User: The target is tRNA-specific adenosine deaminase from an unclassified Streptomyces.

Target sequence: MTPTPDADACDRTDRMFLQVALSEAASAGARGDLAVGAVIVAGQDILAGGGNEAMTSGDPMAHAEVVALRNLTAAHPGRSLEDATMYTTFEPCPMCLGACLVYRLGRVVVGGTRLPGDRPWGGYDPAGFAAAVATTGPRLDVLTGPFADECRDLRQRSVDAGAVPILTIEE

Starting nanobody, numbered sequentially along the chain: QVQLQESGGGLVQAGGSLRLSCAASGSLSGINIMGWYRQAPGKQRELVAVIHGTKPNYADSVKGRFTISRDNAKNTVYLQMDSLRPEDTAVYYCNAMRTGRNTANYWGQGTQVTVSS

Predicted complex (target, then binder):
Amino acid sequence: MTPTPDADACDRTDRMFLQVALSEAASAGARGDLAVGAVIVAGQDILAGGGNEAMTSGDPMAHAEVVALRNLTAAHPGRSLEDATMYTTFEPCPMCLGACLVYRLGRVVVGGTRLPGDRPWGGYDPAGFAAAVATTGPRLDVLTGPFADECRDLRQRSVDAGAVPILTIEE
Amino acid sequence: QVQLQESGGGLVQAGGSLRLSCAASGSLSGINIMGWYRQAPGKQRELVAVIHGTKPNYADSVKGRFTISRDNAKNTVYLQMDSLRPEDTAVYYCNAMRTGRNTANYWGQGTQVTVSS
Repeated sequence: MTPTPDADACDRTDRMFLQVALSEAASAGARGDLAVGAVIVAGQDILAGGGNEAMTSGDPMAHAEVVALRNLTAAHPGRSLEDATMYTTFEPCPMCLGACLVYRLGRVVVGGTRLPGDRPWGGYDPAGFAAAVATTGPRLDVLTGPFADECRDLRQRSVDAGAVPILTIEE
Repeated sequence: QVQLQESGGGLVQAGGSLRLSCAASGSLSGINIMGWYRQAPGKQRELVAVIHGTKPNYADSVKGRFTISRDNAKNTVYLQMDSLRPEDTAVYYCNAMRTGRNTANYWGQGTQVTVSS
């Protein structure tokens, strides 16, 4: 029995673009936002990207995934994304996964996943959520990519520097 | 508008080296990615190396052999290609991109690299 996905099935292109997403993450951290980054790719062309902007914009919804999707729509209106992959450096929250489903994105490759004790969204699991939707709705392949420790460490360094890992509105 | 001017391609023996240059000019505000793609005959264009800000990233097929660098004062990106192999034969294209607001993608005309065995 082979309990883990074949790391070689994550092709060399996936590794490359997840590293580009890490660079977007570093840029977000350098400006004072949470260091999470995303890029959207079709073929081998980067269509759009972005990093978390929640703290610098004051918009709690400005997660890297949403920012990248909005930038894509502005640059490529009406473009089908069923052949596209999003590379994100950290596990998409329920909002961000929902955004991927709305845009009919074909594939998400995730760098940093949450560790067992880090469950702000309860029993939410991105792959499980996508699978539940796919019973009658759009299909989205959610894959775990390489560099999980690097992605987590970069994000944590931004939290240590003052970024809020889940920006919310308090009373 | 961004204009990209490539140079440095040519014919080289396997095991040899070449250095590609790409000078960028025009409205460079917000350009945060510069890099190199390549396309061999009959194949899909593939990303070879990029530099995002100051951080380089490489395709696995060239890691350890190719080095991308950027001279911000000259707005020039370089690709140092060492230990060249026949499978590196391709047209190499410079690319510059703005990934944030006002997303834009710019391409050079390409420079041929031929690695003979």

Model: All structures and binding effects discussed here are computed, not measured.

User: Evaluate K55R in the binder: better, worse, or equivalent?

Model: Equivalent, by prediction. In CDR2, Lys55 only grazes the target's Leu22, Ser23 and Glu150, whereas arginine rests against Ser23 and forms a salt bridge with Glu150. These contacts bring no clear benefit, perhaps because pairing the charges costs them favorable interactions with water. Lys55 stays.

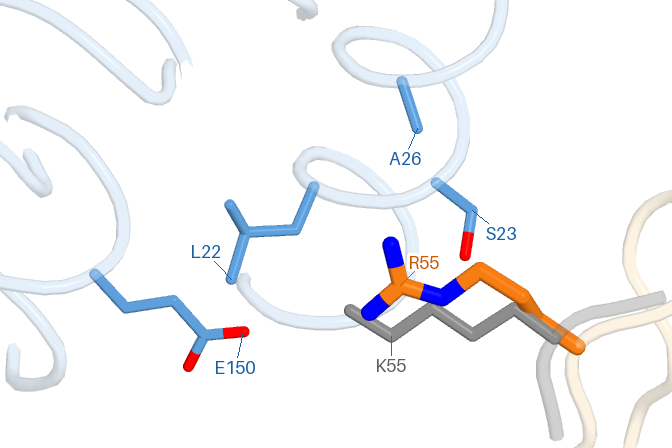
K55R beside target Leu22, Ser23 and Glu150, with the old side chain gray, the new one orange and target residues blue. Here and below, any dashes link polar atoms that lie close in one sampled model; some don't hold up in repeat predictions, and the text doesn't count them.

User: Would N32D strengthen how the binder grips the target?

Model: No, it weakens the predicted grip. Asn32 in CDR1 lies just within reach of target Glu24, so aspartate brings two negative charges together. Binder His52 also loses its hydrogen bond to Glu24, and binder Thr99 loses its packing on target Gly49 and its backbone bond to target Asn71. Repulsion plausibly unsettles the neighboring loops, and Asn32 is kept.

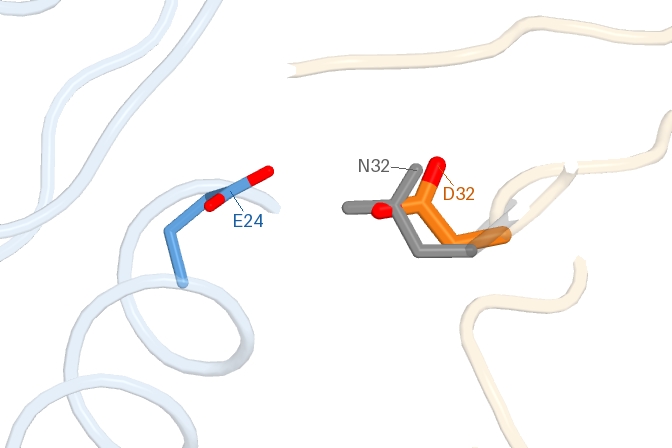
N32D beside target Glu24.

User: How does the I33P variant compare with the parent sequence in affinity?

Model: It is predicted to fall far short. Ile33 in CDR1 makes only light contact with target Val20, Glu24 and Ile46, yet the proline variant cannot be placed reliably on the target. Proline restricts the backbone and removes its amide hydrogen, so the loop's shape may suffer. The substitution is dropped.

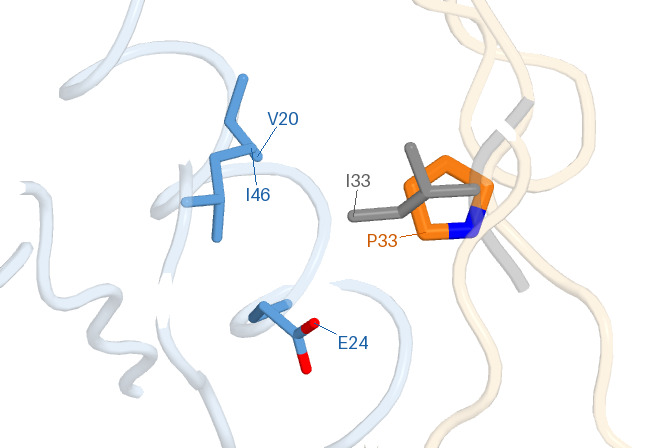
I33P laid onto the parent's pose, near target Val20, Glu24 and Ile46.

User: Is binding preserved in the T99S variant?

Model: Preserved and improved, according to the prediction. In CDR3, Thr99 hydrogen-bonds to target Glu24 and pairs backbone to backbone with target Gly49. Serine keeps both bonds but gives up the packing against Gly49 and a backbone bond to target Asn71. The contacts do not explain the gain, though a hydroxyl without the adjoining methyl may fit more easily. T99S joins the parent sequence.

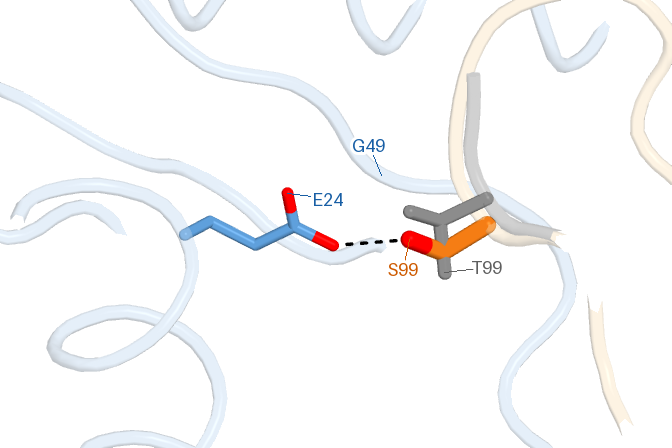
T99S with target Glu24 and Gly49.

User: What is your verdict on H52S with M97W: a help, a hindrance, or neither?

Model: Neither, in predicted binding. His52 in CDR2 lies against target Ser23 and Glu24 and hydrogen-bonds to the latter, while serine merely brushes Ser23. Met97 in CDR3 covers target Ile46, Leu47 and Ala48; tryptophan leaves Leu47 but adds Val20, Glu24, Val39 and Gly49.

Elsewhere, binder Asn32 and Lys55 gain hydrogen bonds to target Ser23 and Gln19, respectively, while binder Ser99 loses its backbone bond to Gly49 and binder Thr103 leaves target Ala75. Gains and losses may cancel, and neither substitution is kept.

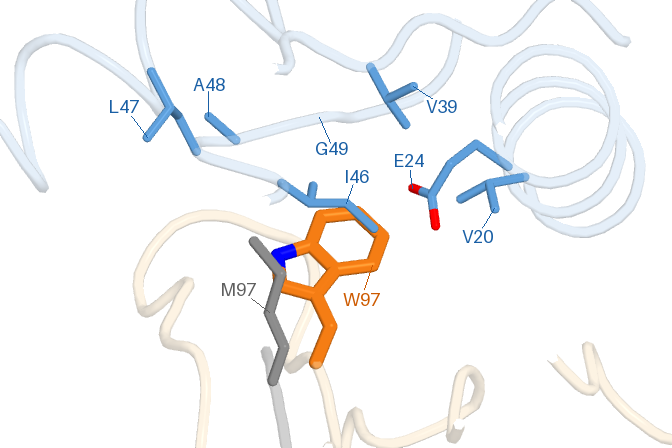
M97W among target Val20, Glu24, Val39 and Ile46 through Gly49.

User: Does the variant with V50L and M97N gain or lose affinity against the parent sequence?

Model: It loses a great deal of predicted affinity. In the parent, Val50 in CDR2 skims target Val20, and Met97 rests on target Ile46, Leu47 and Ala48. The variant has no dependable binding arrangement. A short, polar asparagine probably suits that nonpolar patch poorly, but leucine could also crowd the interface. Both are discarded.

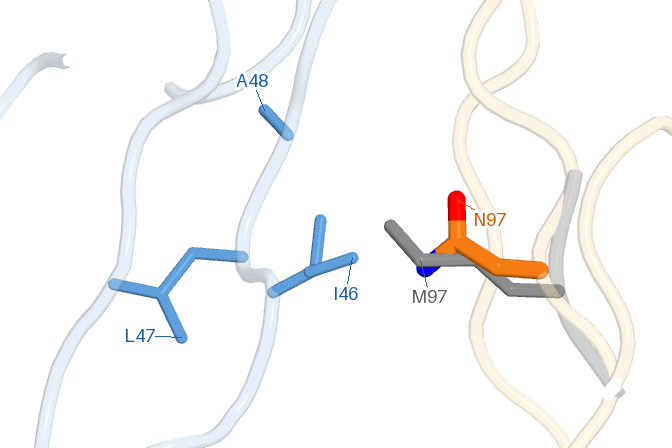
M97N with target Ile46, Leu47 and Ala48.

User: Evaluate M34L with H52Y: better binder, worse binder, or equivalent?

Model: A better binder, as modelled. Neither methionine nor leucine at CDR1 position 34 keeps steady contact with the target. Tyr52 does what histidine does, lying against target Ser23 and Glu24 and hydrogen-bonding to Glu24. Its larger ring may fit this helix better, or Leu34 may improve the nanobody's internal packing; the trial cannot separate them. Both enter the parent sequence.

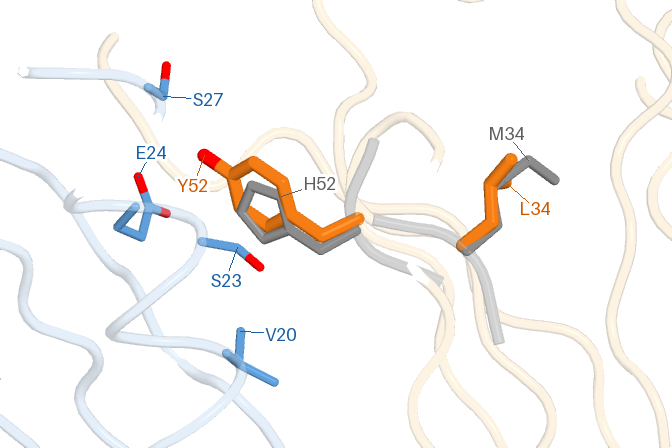
H52Y and M34L, with target Val20, Ser23, Glu24 and Ser27.

User: Would M97F with T103P strengthen the grip?

Model: No, the computed grip is much weaker. Phe97 retains target Ile46 and Ala48 but loses Leu47. Thr103 in CDR3 sits against target Ala48 and Ala75, and proline keeps only Ala75. Binder Ser99 trades its backbone bond with target Gly49 for packing, and binder Gly100 gains a backbone bond to target Asn71. This suggests a shifted CDR3, which either substitution could cause. The pair is dropped.

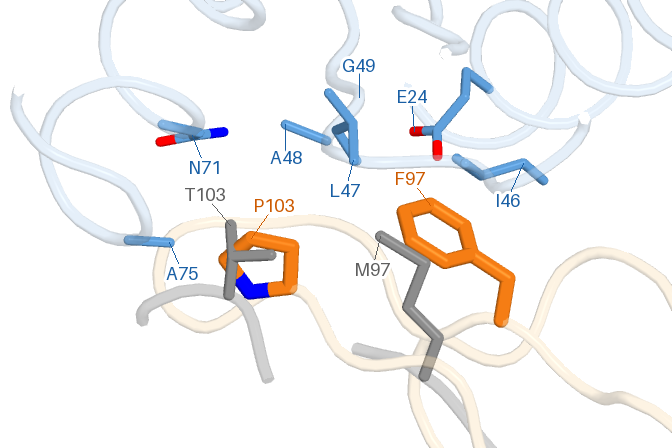
M97F and T103P near target Ile46 through Gly49, Asn71 and Ala75.

User: How does T103A compare with the parent sequence in affinity?

Model: It falls far below it in the prediction. With alanine replacing the threonine that meets target Ala48 and Ala75, no convincing complex emerges. Because this substitution comes alone, it shows that the position matters, possibly because threonine's shape and hydroxyl together support CDR3. Thr103 stays.

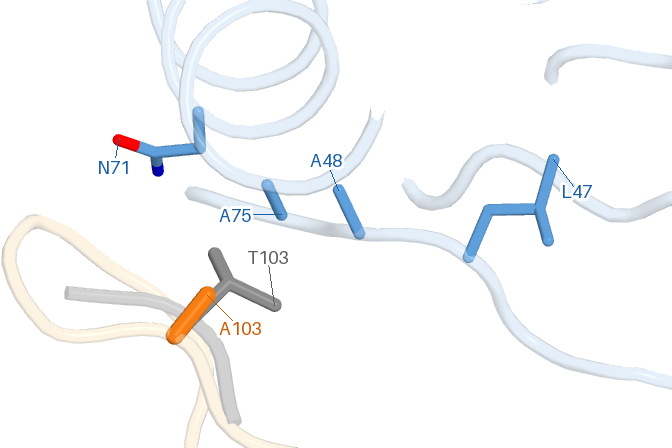
T103A laid onto the parent's pose, near target Leu47, Ala48, Asn71 and Ala75.

User: Is binding preserved with N32Y and G100K together?

Model: No, predicted binding is sharply reduced. Binder Asn32 has only a glancing contact with target Glu24, as does Gly100 with target Gly49 and Asn71. With both enlarged, the binder's placement becomes uncertain. There may be too little room, or CDR3 may need glycine's flexibility. Neither substitution carries forward.

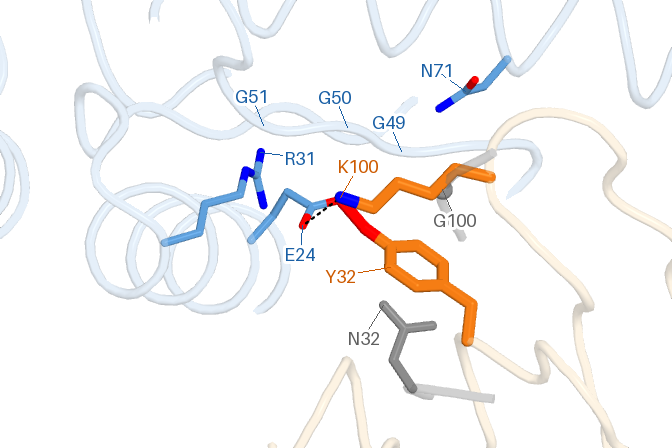
N32Y and G100K with target Glu24, Arg31, Gly49 and Asn71.

User: Is G100Y a help, a hindrance, or neither?

Model: A hindrance to modelled binding. Glycine sits lightly by target Gly49 and Asn71, while tyrosine reaches target Arg31. However, binder Met97 comes off target Leu47, and binder Asn105 loses its hydrogen bond to the backbone of target Ile46. Accommodating the ring seems to disturb the rest of CDR3, so Gly100 remains.

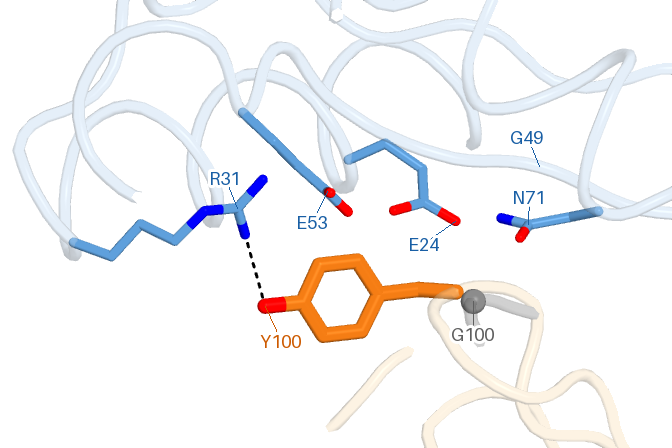
G100Y with target Arg31, Gly49 and Asn71.

User: Does Y58F gain or lose affinity compared with the parent sequence?

Model: Neither; predicted affinity is conserved. Either ring at this CDR2 position just brushes target Met16, suggesting that the tyrosine hydroxyl contributes little to the interface. The parent sequence keeps Tyr58.

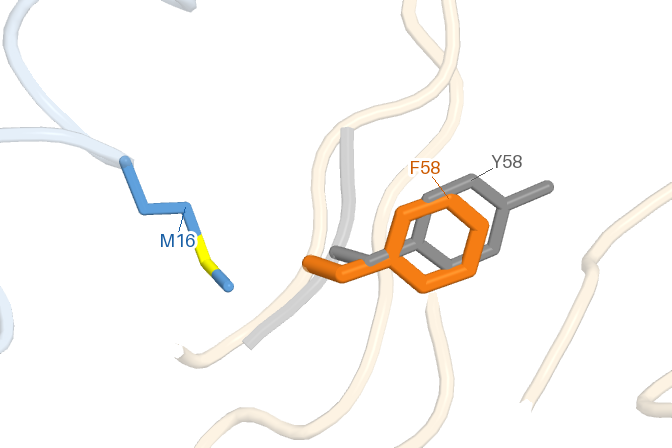
Y58F beside target Met16.

User: Evaluate M97I with T103I: better, worse, or equivalent?

Model: Far worse, by computation. Binder Met97 and Thr103 together cover target Ile46, Leu47, Ala48 and Ala75, but the variant finds no well-defined position. Isoleucine branches closer to the backbone than methionine does and lacks threonine's hydroxyl. Either difference could matter, so being nonpolar appears insufficient here. Both substitutions are set aside.

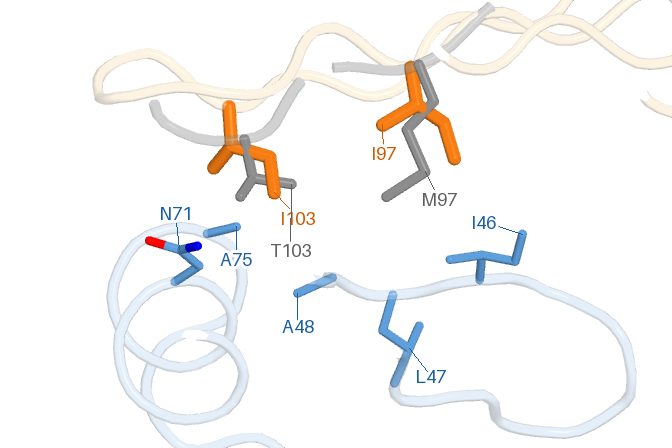
M97I and T103I laid onto the parent's pose, near target Ile46, Leu47, Ala48 and Ala75.

User: Would N32E with S99G strengthen the binder's hold?

Model: No, it is expected to weaken the hold greatly. In the parent, Asn32 lies near target Glu24, and Ser99 bonds to both Glu24 and the backbone of target Gly49. The variant's geometry is too uncertain to assign contacts. Glutamate could repel Glu24, while glycine removes a hydroxyl and may loosen the loop. Neither is retained.

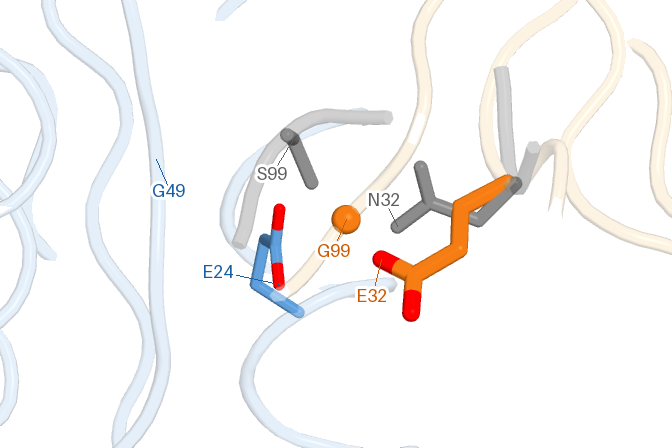
N32E and S99G laid onto the parent's pose, near target Glu24 and Gly49.

User: How does I31M with M97F compare with the parent sequence?

Model: It outperforms the parent in predicted affinity. Binder position 31 in CDR1 has no lasting target contact with either side chain. Phe97 lies on target Ile46 and Leu47, giving up methionine's contact with Ala48. The backbone bond to target Gly49 passes from binder Ser99 to Gly100, Ser99 now nestles against Gly49, and binder Asn105 loses its bond to Ile46.

The ring may suit this nonpolar strand, but an indirect effect of Met31 remains possible. Phenylalanine is at least tolerated here, which points toward proline as the problem in the earlier pairing with T103P. I31M and M97F both join the parent sequence.

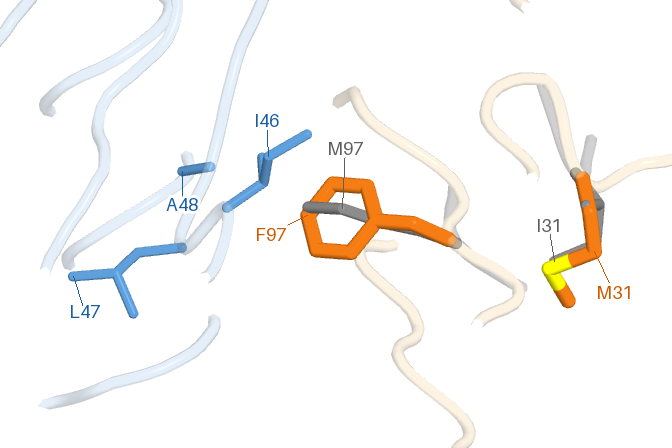
I31M and M97F, with target Ile46, Leu47 and Ala48.

User: Is binding preserved in the G100T variant?

Model: No, the prediction has it reduced. Gly100's backbone bond to target Gly49 disappears, and threonine scarcely reaches target Asn71. A new backbone bond from binder Ser99 to Asn71 apparently does not compensate. As with tyrosine, a side chain here may hinder a loop shape that glycine adopts easily. Gly100 is kept.

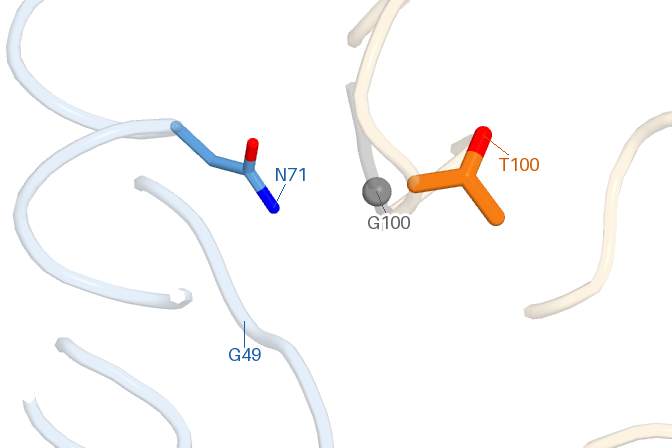
G100T with target Gly49 and Asn71.

User: What is your verdict on Y52R with S99P: a help, a hindrance, or neither?

Model: A large hindrance to predicted binding. Binder Tyr52 and Ser99 both hydrogen-bond to target Glu24, and neither replacement does. Arg52 instead bonds to target Gln19, lies along Leu22 and Ser23, and forms a salt bridge with Glu150. Pro99 leaves target Gly49 for Ser23, Glu24 and Ser27.

Binder Ile33 also loses its packing on target Ile46, Phe97 comes off target Leu47, and Gly100 loses its backbone bond to Gly49. The binder seems to shift toward the helix at the strand's expense, though neither substitution can be blamed alone. Both are rejected.

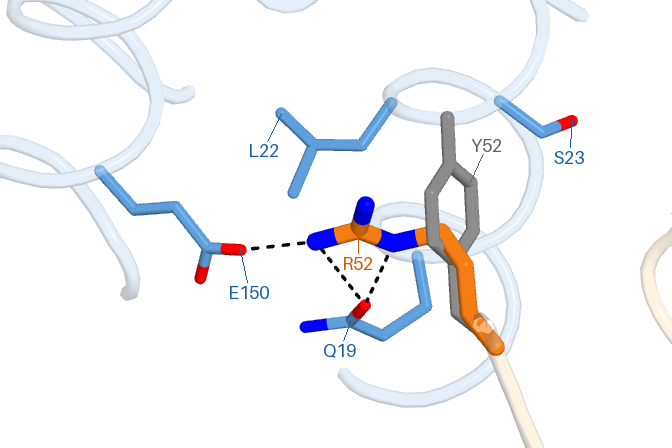
Y52R with the parent laid onto the new pose, near target Gln19, Leu22, Ser23 and Glu150.

User: Which design is best overall, and what does this target want from a binder?

Model: The best design carries I31M, M34L, H52Y, M97F and T99S. It is predicted to bind far better than the start, with a confidently modelled interface.

Its sequence is: QVQLQESGGGLVQAGGSLRLSCAASGSLSGMNILGWYRQAPGKQRELVAVIYGTKPNYADSVKGRFTISRDNAKNTVYLQMDSLRPEDTAVYYCNAFRSGRNTANYWGQGTQVTVSS

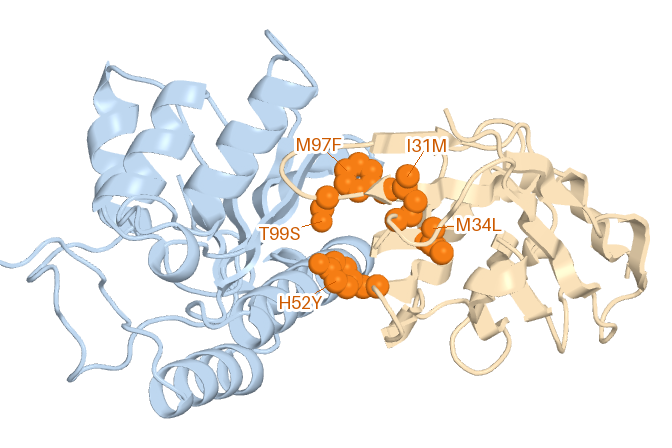
The whole final complex, with the target pale blue, the binder pale orange and side chains that differ from the start as orange spheres.

The predictions favor a binder that engages both the target's helix around Glu24 and its strand from Asp45 to Gly49. At the helix, they favor a hydrogen-bonding ring at binder position 52 and a small hydroxyl side chain at 99, both directed at Glu24. Along the strand, they favor nonpolar packing from Ile33 and Phe97, with Gly100 supplying a backbone bond and Thr103 resting on nearby target Ala75. Only Ser99 has a benefit shown in isolation; the other retained substitutions come in pairs.

Unvaried binder residues complete the modelled interface. In the framework, Tyr37 and Leu47 bond to target Gln44, that leucine also covers target Met16 and Phe17, and Arg45 pairs with target Asp45. In CDR3, Arg101 pairs with target Glu53.

The predictions disfavor negative charge at binder position 32, proline at 33, and the tested replacements of Gly100 and Thr103. On the weaker evidence of paired substitutions, they also disfavor asparagine or isoleucine at 97, glycine or proline at 99, and new contacts that come at the cost of the hold on target Glu24 and the strand.